Student: The target is a DNA-binding CsgD family transcriptional regulator from Rhizobiaceae: MSPTDSQFRHRRNSAAPDLSAIELRCLALAAEGRTPGQIVLETDLPLPRVAEALSGAMEKLEARNITGAVSRAALLKLI

The starting binder is a nanobody, numbered sequentially rather than by an antibody scheme: QVQLQESGGGLVQPGGSLRLSCAASGTGARLYSAGWYRQAPGKERELVASITLSGRTKYAESVEGRFTISRDNVKNTLYLQMNSLKPEDTAMYYCRDEIFGSWGQGTQVTVSS

Computed backbone of the complex, before any changes:
């Protein structure tokens, strides 16, 4: 399912979490081994925004920590 | 970056209650997603309860209904209310910041007659 199709059908699809663009970007960088501080440097986002994005991604993916969120996102092919 | 300090542990009789606190400090310190863990002698550290920045909570099956995790975002503090304590709850209790991976030094909880 393409990103455009996913957004068009998002309201009907309850199985896949709907991560924001910022959440996906921060999580993808974390999957590449970036720390939150390194994510700040690469994205130019303030540290609170990065931490909130990672926390939001963790909550939506029902993960206890960043590693769990990365694993869930990879399995779901979101990153 | 985030410095975490637990307090509130002690000796309590079975059926008793304790309230643990975890204060976050340091330059720019703030708790985001966080949790309480415990480690009994000879056992691995295990998750007890977690709370997200938005306030959603999860509990280990062994403590659900007896323990309550909460947070105070003004004081930047995480709490664990422990009721109906049992000897098997005896452990060192740690708080953890799940974004930065920081641990506190721990506070001992001992449930004994």
């Amino acid at each position: 399912m393409s990103p455009t199709d996913s957004q068009f059908r998002h309201r009907r699809n309850s199985a896949a979490p709907d991560l924001s663009a910022i959440e996906l970007r921060c999580l993808a960088l974390a999957a590449e081994g970036r720390t939150p501080g390194q994510i700040v440097l690469e994205t130019d986002l303030p540290l609170p925004r990065v931490a909130e994005a990672l926390s939001g991604a963790m909550e939506k993916l029902e993960a206890r920590n960043i590693t769990g969120a990365v694993s869930r996102a990879a399995l779901l092919k979101l990153i | 970056q985030v410095q975490l300090q637990e307090s509130g542990g002690g000796l309590v009789q079975p059926g008793g209650s304790l309230r643990l606190s975890c204060a976050a400090s340091g330059t720019g310190a703030r708790l985001y997603s966080a949790g309480w863990y415990r480690q009994a002698p000879g056992k691995e550290r295990e998750l007890v309860a977690s709370i997200t920045l938005s306030g959603r909570t999860k509990y280990a099956e062994s403590v659900e209904g007896r323990f309550t995790i909460s947070r105070d975002n003004v004081k930047n503090t995480l709490y664990l209310q422990m009721n109906s304590l049992k000897p098997e709850d005896t452990a060192m209790y740690y708080c953890r910041d799940e974004i930065f991976g920081s641990w506190g030094q721990g506070t001992q909880v001992t449930v004994s007659s």

Where do they meet?

Tutor: On a mostly helical surface. In the binder's CDR1 loop, Tyr32 rests against target Ala51 and Glu52, and Ser33 hydrogen-bonds to target Ser55. CDR2 gathers around target Glu59. In CDR3, Ile99 meets target Ala51, Leu54 and Ser55, and Phe100 covers target Pro36 and Leu47. All structures and outcomes here are computed predictions, unverified by measurement.

Student: Is predicted binding worse or better with S33K, L53G and F100W together?

Tutor: Worse. The replacements alter the Ser55 partner, remove a CDR2 side chain grazing target Glu52 and Ser55, and enlarge the ring over Pro36 and Leu47. The variant has no reliable placement, and no single replacement can be blamed.

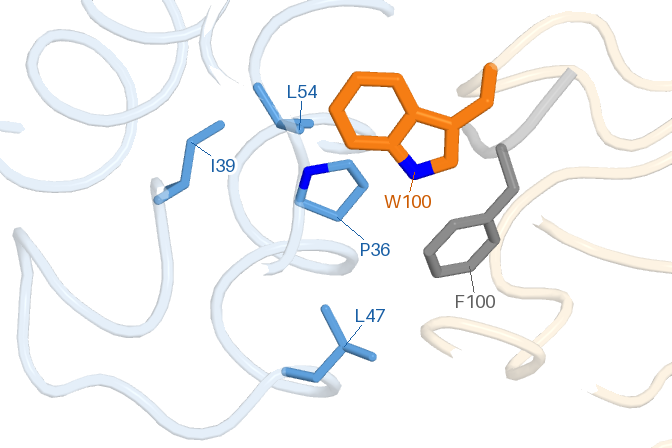
F100W beside target Pro36 and Leu47, with the old side chain gray, the new one orange and target residues blue. Each close-up shows one of several predicted models, with close polar atoms joined by dashes; a bond that most other predictions lack is treated as absent in the text.

Student: Does binding get worse or better with the T52Y variant?

Tutor: Far better, the prediction says. Binder Thr52 hydrogen-bonds to target Glu59; tyrosine gives up that bond but still lies against Glu59, and reaches the backbone of target Ala63 with a hydrogen bond. Binder Arg56 and Lys58 gain salt bridges to target Glu62, and binder Leu53 settles against Ser55. The larger ring probably fills space that threonine cannot. This becomes the working design.

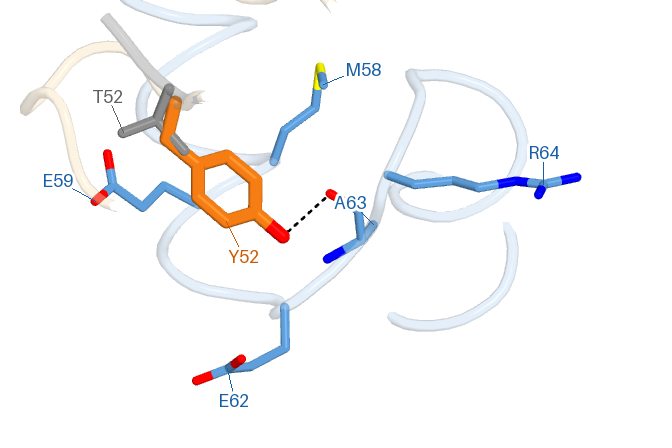
T52Y with target Glu59, Glu62 and Ala63.

Student: Is S33T predicted to improve on the working design?

Tutor: No, they are roughly equal. Both side chains hydrogen-bond to target Ser55 and touch Met58, so the extra methyl group seems to add little. Ser33 stays.

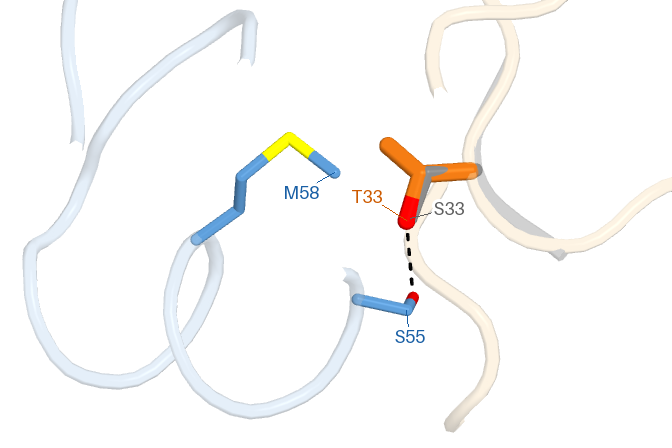
S33T with target Ser55 and Met58.

Student: Does Y52W make the binder stick better?

Tutor: No, predicted binding stays roughly where it is. Tryptophan keeps the Ala63 bond and spreads across target Met58, Glu59, Glu62 and Ala63, while binder Leu53 loses its Ser55 contact. Either large, hydrogen-bonding aromatic appears to serve, and tyrosine remains.

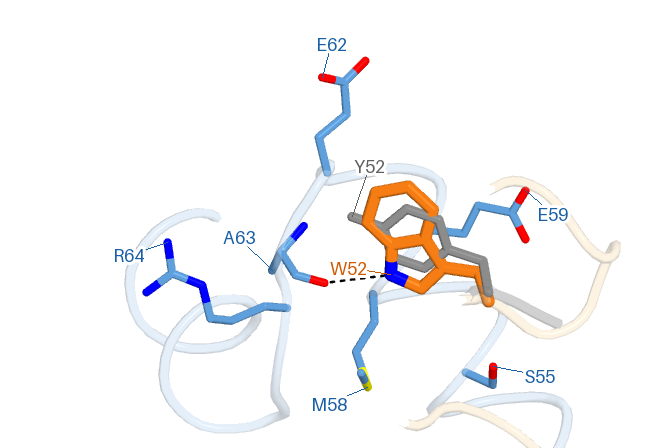
Y52W with target Met58, Glu59, Glu62 and Ala63.

Student: Are S50M, Y52V and L53I together enhancing, neutral or detrimental for affinity?

Tutor: Detrimental, as modelled. In CDR2, Met50 gains contact with target Arg64, and Ile53 adds Glu59. Val52 still touches Glu59, but the Ala63 bond and both Glu62 salt bridges disappear. Losing the ring is a plausible cause, though it is not isolated here.

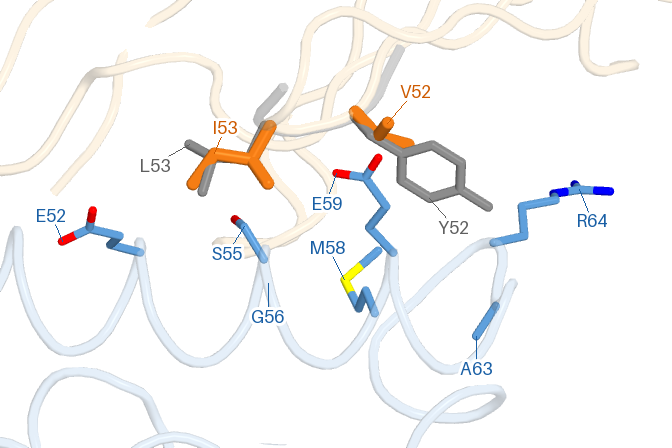
L53I and Y52V with target Glu52, Ser55, Glu59 and Ala63.

Student: Does S54R hurt binding?

Tutor: Yes, it is predicted to. Binder Ser54 hydrogen-bonds to target Glu59 through both backbone and side chain. Arginine keeps the backbone bond but only leans on the glutamate, forming no salt bridge. Despite new backbone bonds from binder Leu53, a well-placed hydroxyl seems worth more than a positive charge.

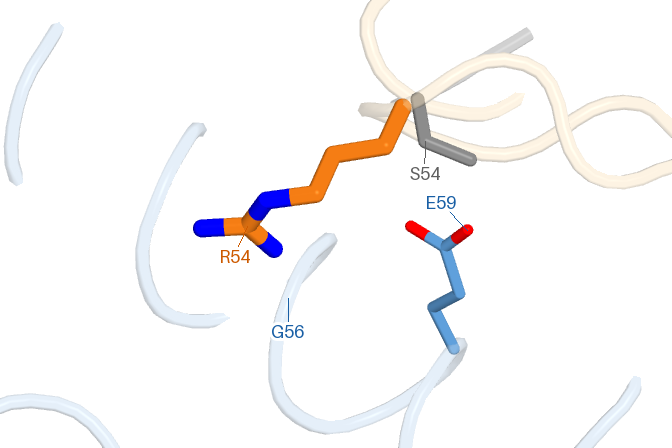
S54R with target Gly56 and Glu59.

Student: Is predicted binding worse or better with S33T, Y52P and S54T?

Tutor: Far worse, with no dependable pose. The original residues engage target Ser55, Met58, Glu59 and Ala63. S33T alone is neutral, so suspicion falls on CDR2: proline removes the aromatic ring and constrains the backbone, though Thr54 may also contribute.

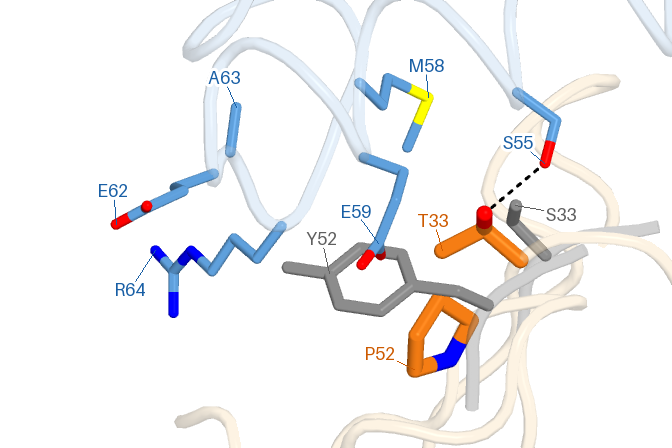
Y52P and S33T with target Ser55, Met58, Glu59 and Ala63.

Student: Does binding get worse or better with the F100G variant?

Tutor: Far worse, by prediction. Glycine removes the ring covering target Pro36 and Leu47, and the binder can no longer be placed with confidence. That suggests this hydrophobic contact is an anchor.

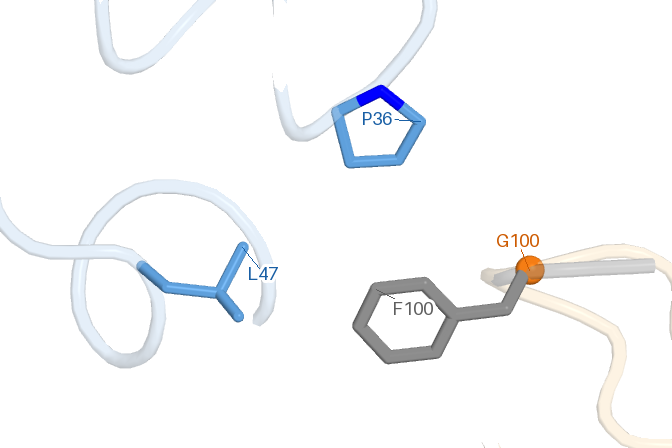
F100G laid onto the earlier design's pose, with target Pro36 and Leu47.

Student: Is R96K predicted to be an improvement?

Tutor: Yes, an improvement. Arg96 in CDR3 only brushes target Asn65, and lysine makes no lasting contact. Binder Arg56 gains a salt bridge to target Glu59, but the local contacts do not explain the result. Lys96 joins Tyr52 in the working design.

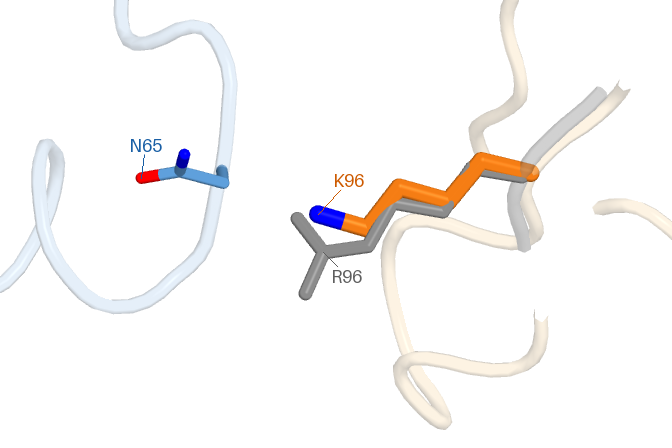
R96K with target Asn65.

Student: Does G28L make the binder stick better?

Tutor: No, computed binding is about the same. Gly28 in CDR1 has no steady partner, whereas leucine reaches target Leu47 and Pro48. The added hydrophobic contact brings no clear benefit, so it is not kept.

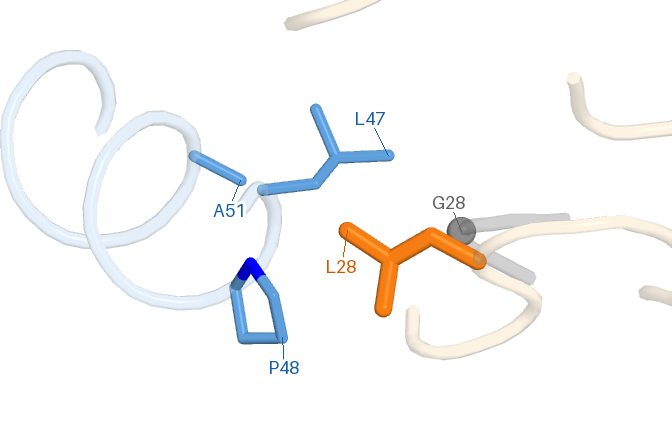
G28L with target Leu47 and Pro48.

Student: How would you classify Y32D: enhancing, neutral or detrimental?

Tutor: Detrimental to predicted affinity. The tyrosine lies against target Ala51 and Glu52, while aspartate hardly reaches them and may be repelled by the glutamate. Binder Tyr52 also loses its Ala63 bond, although binder Arg30 gains contact with target Pro48.

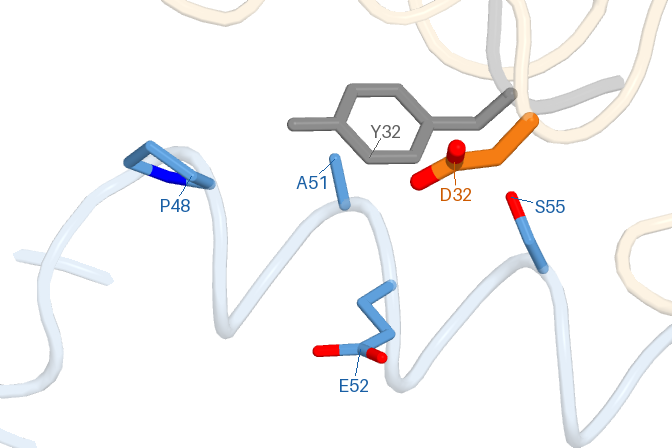
Y32D with target Ala51, Glu52 and Ser55.

Student: Does S33E hurt binding?

Tutor: Yes, badly, in the prediction. In the working design, Ser33 sits against target Met58; with glutamate, no trustworthy pose emerges. A longer, charged side chain probably fits poorly in that spot.

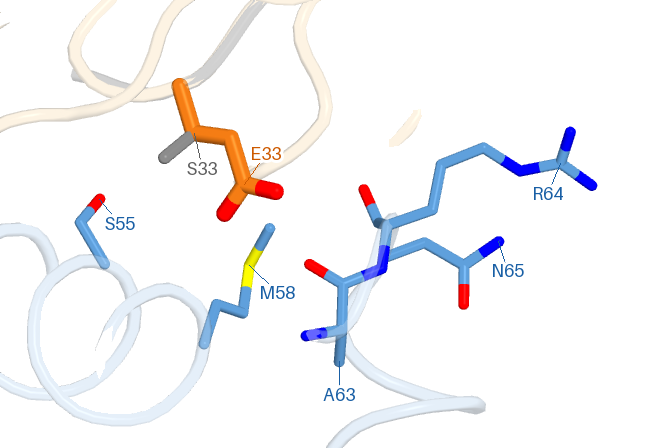
S33E laid onto the earlier design's pose, with target Ser55 and Met58.

Student: Is modelled binding worse or better with Y32F, S33H and Y52T?

Tutor: Far worse. Phe32 retains the contacts with target Ala51 and Glu52, and His33 bonds to target Ser55 while touching Met58 and Glu59. Thr52 regains its Glu59 bond, but the Ala63 bond and Glu62 salt bridges go. Undoing T52Y probably costs much, though the other replacements may share responsibility.

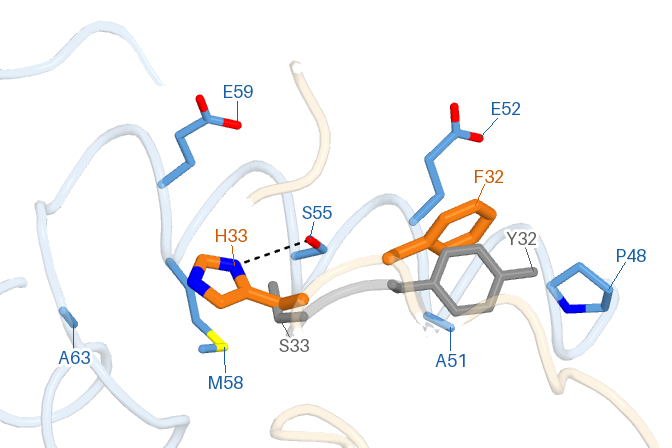
Y32F and S33H with target Ala51, Glu52, Ser55 and Met58.

Student: Does binding get worse or better with G28V, E98D and I99V?

Tutor: Better, as predicted. Val28 gains contact with target Leu47. In CDR3, Asp98 nestles against target Met58 and Arg64, which Glu98 only skims, and Val99 keeps just Ala51 of isoleucine's partners. Binder Tyr32 and Lys96 gain hydrogen bonds to the target backbone at Pro48 and Arg64 respectively, while Tyr52 loses its Ala63 bond. Shorter CDR3 side chains may let the binder seat differently, but no replacement earns the credit alone. All three enter the working design.

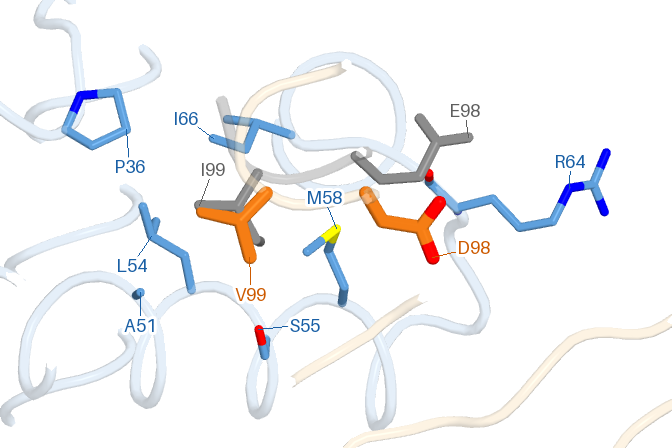
I99V and E98D with target Ala51, Met58 and Arg64.

Student: Is R56S predicted to improve on that?

Tutor: No, it is roughly equal. Binder Arg56 forms salt bridges with target Glu59 and Glu62; serine scarcely meets Glu59, and binder Lys58 loses its Glu62 bridge too. These bridges seem dispensable, perhaps because water competes for the charges. Arg56 stays.

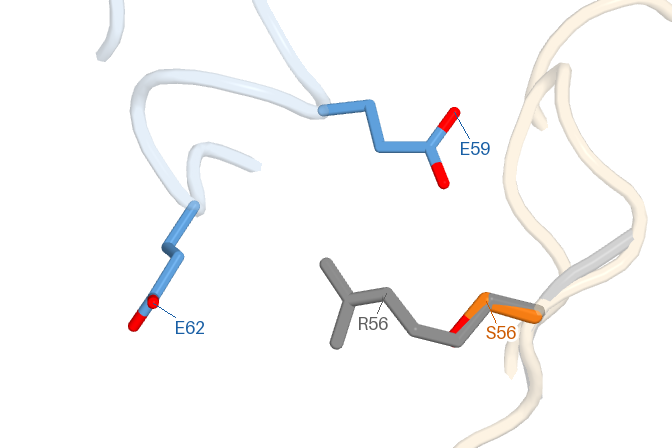
R56S with target Glu59 and Glu62.

Student: Does Y32N make the binder stick better?

Tutor: No, expected binding hardly moves. Asparagine gives up the Pro48 bond and most contact with target Ala51, Glu52 and Ser55. Target Arg64 exchanges its contacts with binder Leu47 and Lys96 for ones with binder Ala34 and Tyr52, which may compensate. Tyr32 stays, but its ring appears optional here.

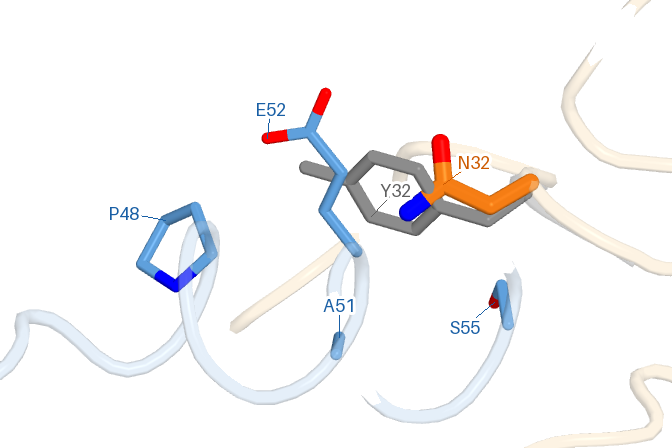
Y32N with target Pro48, Ala51, Glu52 and Ser55.

Student: Which design is best overall?

Tutor: The one carrying G28V, T52Y, R96K, E98D and I99V, which has a confidently modelled interface and is predicted to bind far better than the start: QVQLQESGGGLVQPGGSLRLSCAASGTVARLYSAGWYRQAPGKERELVASIYLSGRTKYAESVEGRFTISRDNVKNTLYLQMNSLKPEDTAMYYCKDDVFGSWGQGTQVTVSS

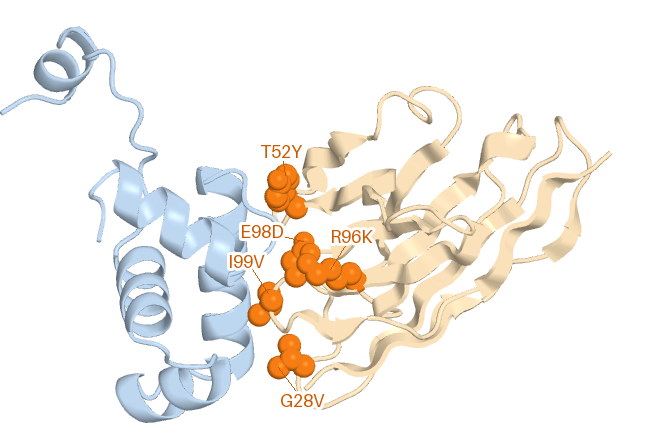
The whole final complex, with the target pale blue, the binder pale orange and side chains that differ from the start as orange spheres.

Student: What does this target want from a binder?

Tutor: The predictions favor two aromatic anchors: tyrosine or tryptophan at binder position 52, against target Glu59, and phenylalanine at 100, over target Pro36 and Leu47. They also favor small hydroxyl side chains, with serine or threonine at binder position 33, near target Ser55 and Met58, and serine at 54, bonding to Glu59. Binder Lys96 helps, as do Val28, Asp98 and Val99 taken together.

They disfavor stripping either anchor, placing acidic side chains at binder positions 32 or 33, and putting arginine at 54. Positions 32 and 56 can accept smaller neutral polar residues, and extra contacts or salt bridges do not by themselves mean stronger predicted binding.